# A minibinder against a pyridoxamine 5'-phosphate oxidase family protein

The starting design was an 87-residue minibinder that laid its first helix and fourth strand against a pyridoxamine 5'-phosphate oxidase family protein from Nitrososphaerota. All structures and binding effects described here were computed, and none was measured.

Target sequence: MIQYLIDSDIPIRLACLSTSDWPAVVSLWYVYRGEKFYCATQNTAKIVKYLRCSPKCGFEIAGDRFPYRGIRGYGKASILKDKGEDILRLLVQKYFKGKETSRLYKLLLSEKHLQDEVAIEVAPVSMFEWDYKERMSDSV

Starting binder: GIEKFLVKREIEGDDDTYYAILERVKKGDNYIYTLYFEILGKEYDLEMEAPESISIEDVLREFAEDIAQLILMMDGSEVSVKLTLLN

A model of the two together, with the target as the first chain:
Amino acid sequence: MIQYLIDSDIPIRLACLSTSDWPAVVSLWYVYRGEKFYCATQNTAKIVKYLRCSPKCGFEIAGDRFPYRGIRGYGKASILKDKGEDILRLLVQKYFKGKETSRLYKLLLSEKHLQDEVAIEVAPVSMFEWDYKERMSDSV
Amino acid sequence: GIEKFLVKREIEGDDDTYYAILERVKKGDNYIYTLYFEILGKEYDLEMEAPESISIEDVLREFAEDIAQLILMMDGSEVSVKLTLLN
């Protein structure tokens, strides 16, 4: 199941408390390393502000097609200002492999963009996996 | 010479309207298009070379897809972006 997540292009969905007390949900590209999820985004992003104020978050990586399967949990987010470029480079390697001449690839790696990129580290506290195909196929 | 167009950027669910500048320069049977725009207070540009047979509207649709992906990378928002020429 973890390998399924690593090999897919399904984003991680992060749920967190916004500054207006409404729950917020965002979708981010991620890499999974050292039993943690790493995303990259701009330091000015709303999600970065929210997680700095309230680092407890929920997360889910799940497909939107039958059979429904994925991973869900909750954990603690940390904003790593000095790791944004490193994580972004891993993300573009994962999602832009074979597309390194694309205009978006070049834009994401431009100095103007990189200078404000930060990493979001999500350390799971609780995590579980499901596969409804296996459960549904056994049901009568 | 350089042709310049004013472009409107709209994002589904966002009442704010943003403006961008599209430039194109002829290069043989192609045009070089450059879109200048702003996201989260940062000025960006994207460049594309396309045959004369490709409409400006098709070029803008490709740039709109790039901008939607950029917004996702910059702040985690999944959005639909529409770029429209203004006369």

Along the binder's helix, E62 and D66 formed salt bridges with target R103, while Q69, L70 and M73 covered a hydrophobic patch made of target W29, L104, L107 and L108. At the helix end and in the following loop, binder M74 and G76 made backbone-to-backbone hydrogen bonds with target Q42 and S27, respectively. From the strand, binder K42 paired with target D116, and binder Y44 hydrogen-bonded to target H113.

## Round 1: D66E

Predicted binding after D66E was worse than that of the starting design. The helix aspartate had rested against target R103 in a salt bridge. Glutamate kept the charge but added a methylene, and the variant could not be placed reliably, suggesting that side-chain length mattered here.

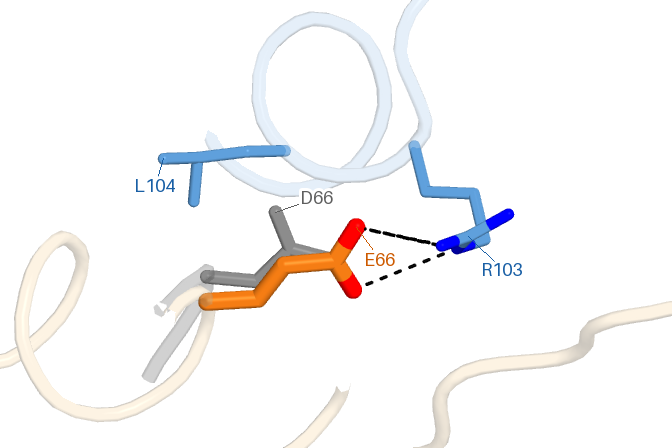
Binder D66E beside target R103 and L104, with the old side chain gray, the new one orange and target residues blue. The close-ups each come from a single predicted structure, whose polar contacts are dashed; the discussion ignores those that don't recur across predictions.

## Round 2: L70N

In the modelled complex, the L70N variant bound far less favorably than the running best. Leucine had reached from the binder's helix to target L104 and L107. No dependable pose emerged with asparagine, probably because burying a polar amide among leucines costs hydration without supplying hydrogen-bond partners.

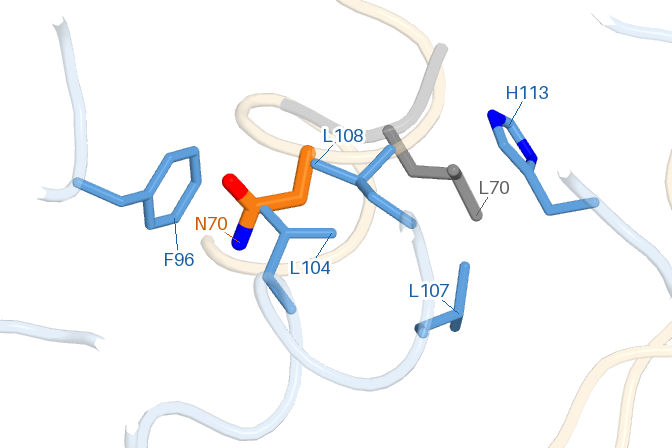
Binder L70N, laid onto the earlier pose, among target F96, L104, L107, L108 and H113.

## Round 3: E47P

With E47P, predicted binding moved upward, and the variant became the running best. Glutamate on the fourth strand had only grazed target R103, whereas proline settled against it, perhaps offering a firmer surface for the arginine's aliphatic stem.

Contacts also shifted elsewhere. Binder L40 met target Q42, and binder K42 and Y44 engaged target K112. Binder Y44 lost its hydrogen bond to target H113, and binder F63 and D66 their packing against target R103.

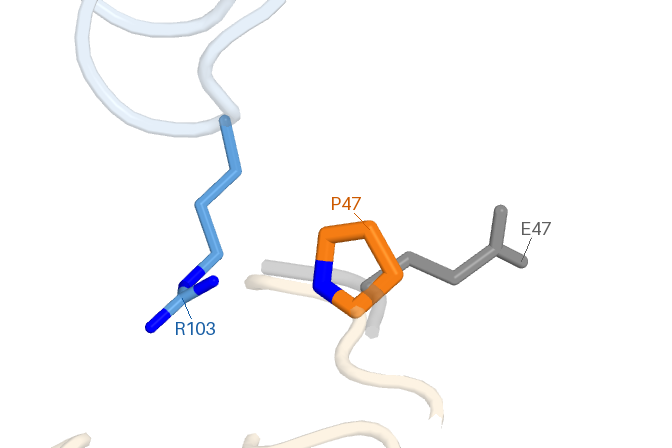
Binder E47P beside target R103.

## Round 4: K42R/L72M

K42R/L72M yielded a looser predicted binder and was dropped. On the strand, arginine kept the salt bridge to target D116 but exchanged lysine's hydrogen bond to the target K112 backbone for simple packing. On the helix, leucine had touched target S27, and methionine spread further to target P11, L28 and W29. Broader contact thus brought no net benefit, although either mutation could have caused the decline.

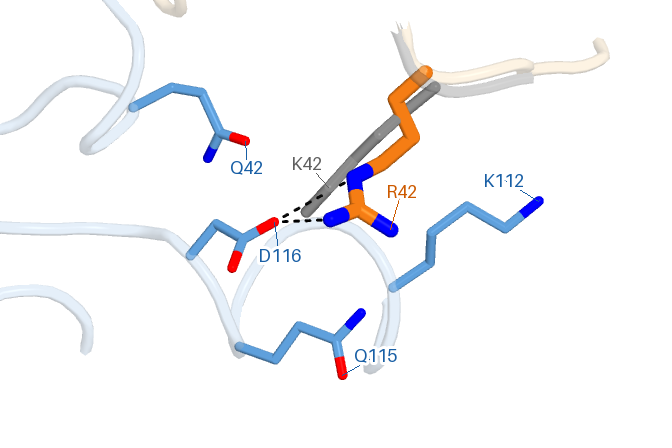
Binder K42R near target Q42, K112, Q115 and D116.

## Round 5: M48E/G76L

The M48E/G76L variant was predicted to lose much of its affinity. Binder M48 had leaned from the strand onto target R103, and binder G76 had bonded to the backbone of target S27. The variant found no convincing pose. Leucine may have crowded a loop that needed glycine's small size, but its effect could not be separated from that of the new charge.

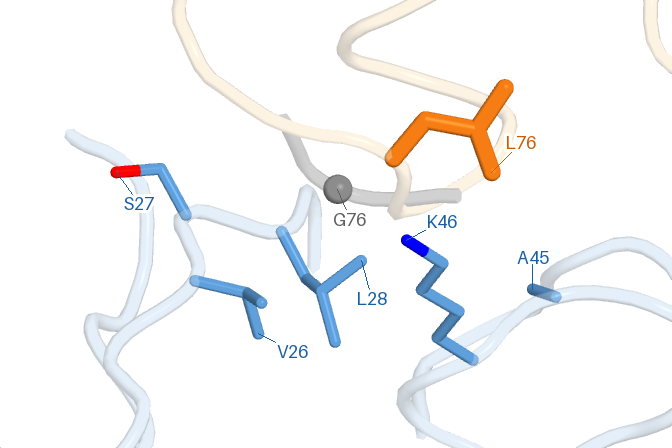
Binder G76L, laid onto the earlier pose, near target V26, S27, L28, A45 and K46.

## Round 6: S53T

Computed binding after S53T was on par with that of the running best, which was retained. Neither serine nor threonine in this binder loop made lasting contact with the target, consistent with an added methyl group mattering little.

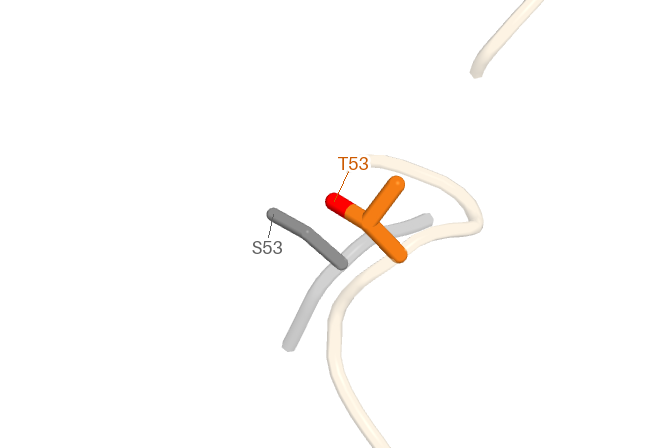
Binder S53T, with no target residue close enough to draw.

## Round 7: M48L/R61E

The modelled M48L/R61E variant bound more favorably than the running best and replaced it. Leucine lay against target R103 as methionine had, while helix position 61 made no persistent target contact in either form. Binder P47 gained a backbone hydrogen bond to target R103, binder Y44 met target H113, and binder D75 bonded to the target K46 backbone. Binder L72 left target S27, and binder E78 lost a salt bridge to target R13. A better-seated strand could explain the gain, but neither mutation was tested alone.

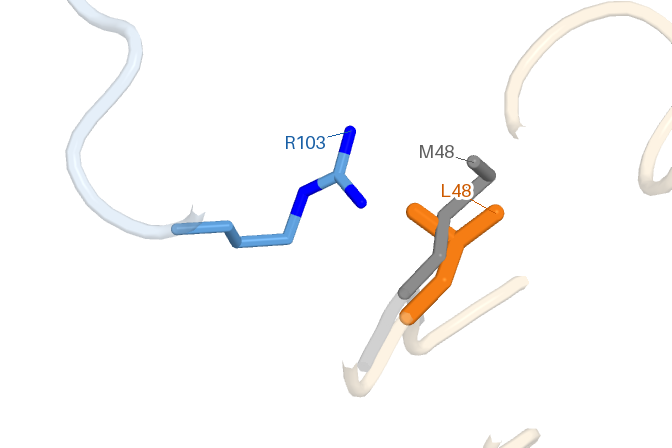
Binder M48L beside target R103.

## Round 8: Q69L/D75S

Q69L/D75S shifted predicted binding upward, and both mutations were carried forward. In the binder's helix, Q69 had by now touched only target L104, whereas leucine reached target W29 as well, a plausible match of hydrocarbon to a nonpolar surface. Binder D75 had contacted target A45 and the K46 backbone, while serine merely brushed target A45 and I47. Binder L72 and E78 recovered the contacts lost in the previous round, and binder L46 parted from target L107. The credit belonged to the pair.

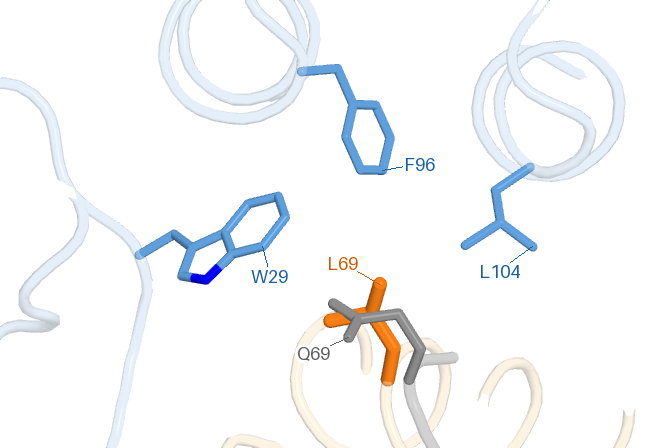
Binder Q69L near target W29, F96 and L104.

## Round 9: F37V/L70W

F37V/L70W produced a far looser binder in the prediction. Binder F37, on the third strand, had scarcely reached target L107, but binder L70 had nestled among target L104, L107 and L108. The variant had no trustworthy placement. Tryptophan may have overfilled that site, and valine may have left the binder's own packing incomplete.

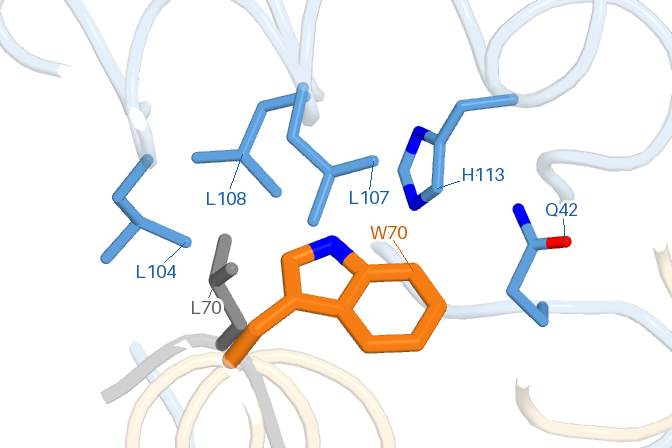
Binder L70W among target Q42, L104, L107, L108 and H113.

## Round 10: K42H/E62Q

The K42H/E62Q variant was expected to suffer a large loss of affinity. Binder K42 had hydrogen-bonded to target Q42 and the K112 backbone while pairing with target D116. Histidine instead sat at target L28 and T41, hydrogen-bonding to the latter. At binder position 62, glutamine still touched target R103 but could not form the salt bridge. Removing charge pairs from both strand and helix probably unsettled the binding arrangement.

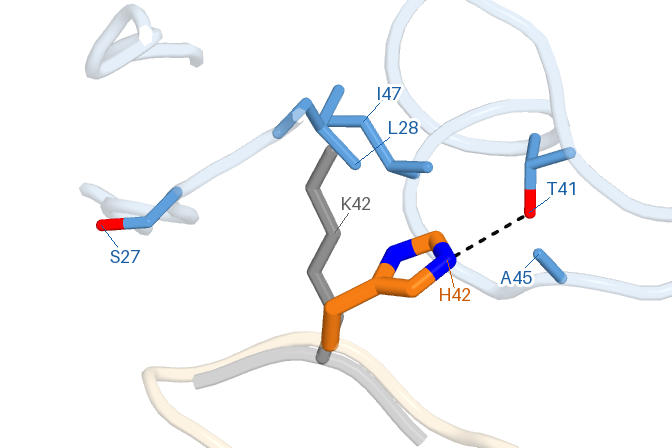
Binder K42H, with the old binder laid onto the new pose, near target S27, L28, T41, A45 and I47.

## Round 11: K42E/F63M

Predicted binding after K42E/F63M was far worse than that of the running best. Binder F63, on the helix, had only skimmed target R103, while binder K42 had been the partner of target D116. No reliable pose was obtained, so repulsion between the new glutamate and that aspartate remained an inference, and methionine may also have contributed.

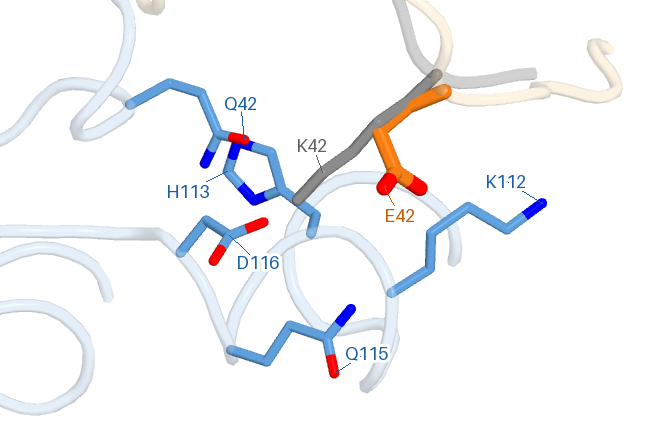
Binder K42E, laid onto the earlier pose, near target Q42, K112, H113, Q115 and D116.

## Round 12: M74A/G76L

In the computed complex, M74A/G76L bound far less favorably than the running best. Binder M74 had lain against target Q42 and H113, and both original residues had paired with the target's backbone. The variant's position was uncertain. Alanine presumably removed useful packing, while leucine may have obstructed the approach to target S27.

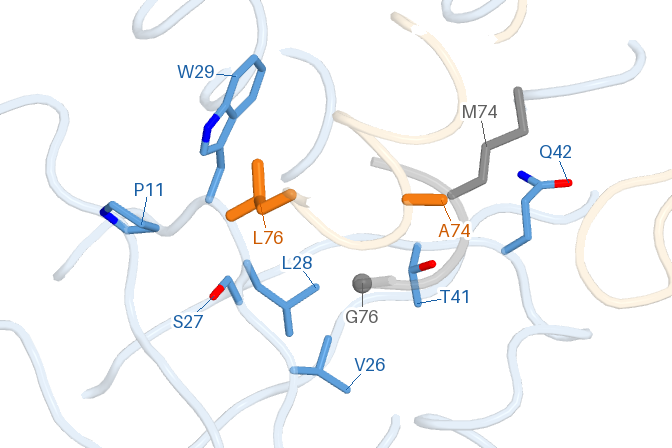
Binder M74A/G76L near target P11, V26, S27, L28, W29, T41 and Q42.

## Round 13: L46Y/D66E

With L46Y/D66E, predicted binding moved sharply downward. Binder L46 on the strand and D66 on the helix had both contacted target R103 and L104, and enlarging both may have crowded this shared site. No credible pose resulted. Since D66E had been unfavorable alone, tyrosine could not be assigned the whole loss.

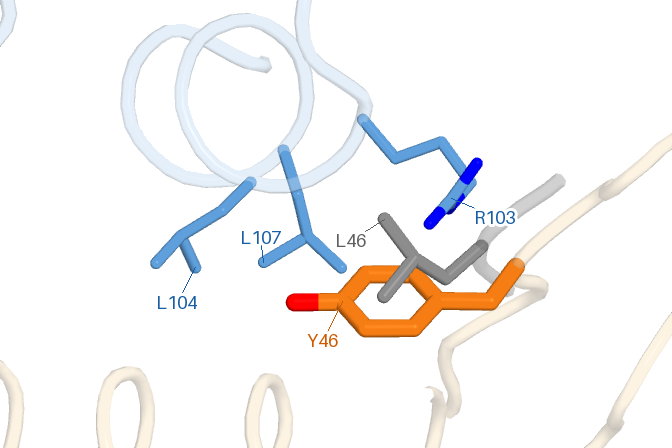
Binder L46Y beside target R103, L104 and L107.

## Round 14: L70F/G76R

L70F/G76R gave a much looser predicted binder. It put an aromatic ring where leucine had fitted among target L104, L107 and L108, and a long cation where glycine had met target S27. The complex could not be modelled with confidence, but excess bulk at either site was a plausible cause.

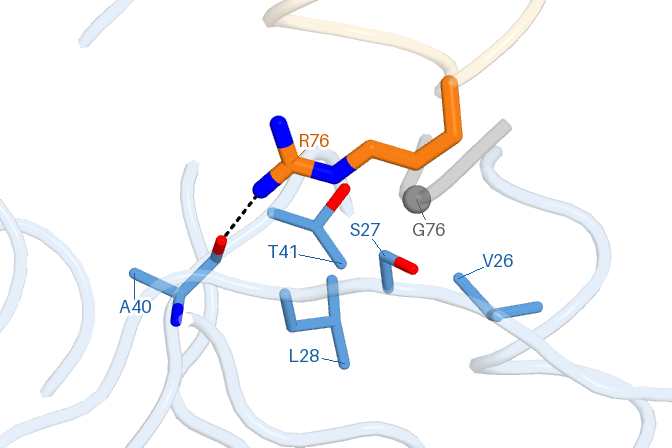
Binder G76R near target V26, S27, L28, A40 and T41.

## Round 15: L72F

The L72F variant was predicted to lose affinity. The helix leucine had touched target S27, and phenylalanine added target L28 and W29. However, binder G76 lost its backbone bond to target S27, binder K42 its hydrogen bond to target Q42, and binder Y44 its contact with target K112. The ring apparently gained surface at the expense of the wider fit, echoing the variant containing L72M.

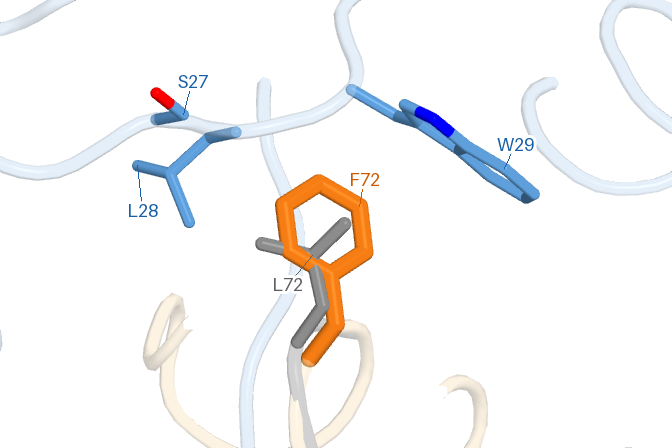
Binder L72F beside target S27, L28 and W29.

## Round 16: I39V

Computed binding after I39V was far worse than that of the running best. Neither residue on this third strand made sustained target contact. Even so, binder L40 left target Q42 and binder L46 and D66 left target L104, while binder P47 gained packing against target R103. Altered internal packing was possible, but the contacts did not explain so large a loss.

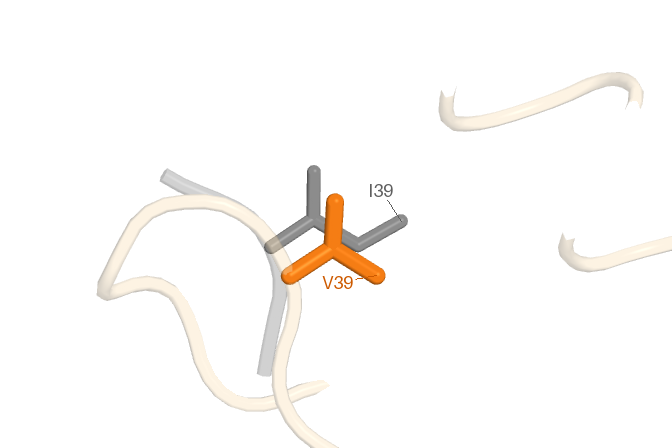
Binder I39V, with no target residue near enough to show.

## Round 17: F63Y/G76A

As modelled, F63Y/G76A bound far less favorably than the running best. Tyrosine lost phenylalanine's marginal contact with target R103. Alanine touched target P11, S27, L28 and W29 but lacked glycine's backbone bond to S27. Binder L72 and M73 formed backbone hydrogen bonds to target W29, while binder K42, Y44 and L69 lost packing against target D116, K112 and W29, respectively. Even a methyl group may have displaced the loop, although tyrosine's share was unknown.

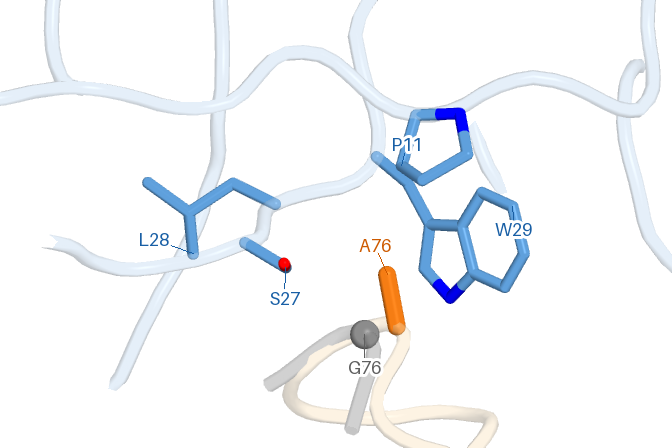
Binder G76A, with the old binder laid onto the new pose, near target P11, S27, L28 and W29.

## Round 18: D15E

D15E left predicted binding essentially level, and the running best stood. This binder loop position kept its charge and had no regular target contact before or after.

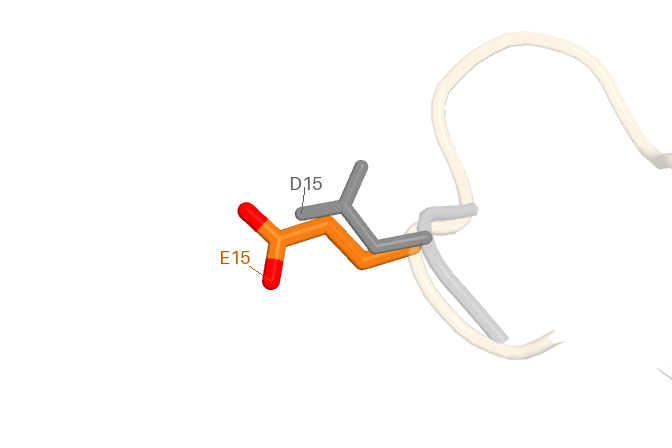
Binder D15E, with no target residue within drawing range.

## The final design and what the target favored

The best design came from round 8. It carried E47P/M48L/R61E/Q69L/D75S and was predicted to bind far better than the start, with a confidently modelled interface.

Final binder: GIEKFLVKREIEGDDDTYYAILERVKKGDNYIYTLYFEILGKEYDLPLEAPESISIEDVLEEFAEDIALLILMMSGSEVSVKLTLLN

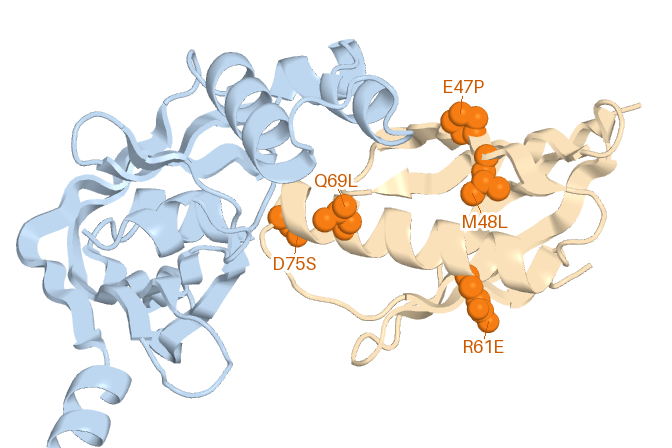
The final complex, with the target pale blue, the binder pale orange and side chains that differ from the start as orange spheres.

The predictions favored an aliphatic center, with binder L69, L70 and M73 covering target W29, L104, L107 and L108. Beside it, target R103 was best served by nonpolar L46, P47 and L48 on the binder's strand and acidic E62 and D66 on its helix. Binder K42 supplied a positive charge for target D116 and hydrogen bonds nearby, while binder Y44 covered target L107, K112 and H113. Binder M74 and G76 paired with the target's backbone, flanked by a salt bridge from binder E78 to target R13.

Single mutations in the binder argued against a longer acid at 66, a polar residue at 70, an aromatic ring at 72 and a shorter side chain at 39. Paired mutations argued, less directly, against aromatics at 70 and against replacing K42 or G76. Overall, the predictions favored moderately sized hydrophobic side chains that preserved the charge pairs and backbone hydrogen bonds over bulkier ones that simply touched more of the target.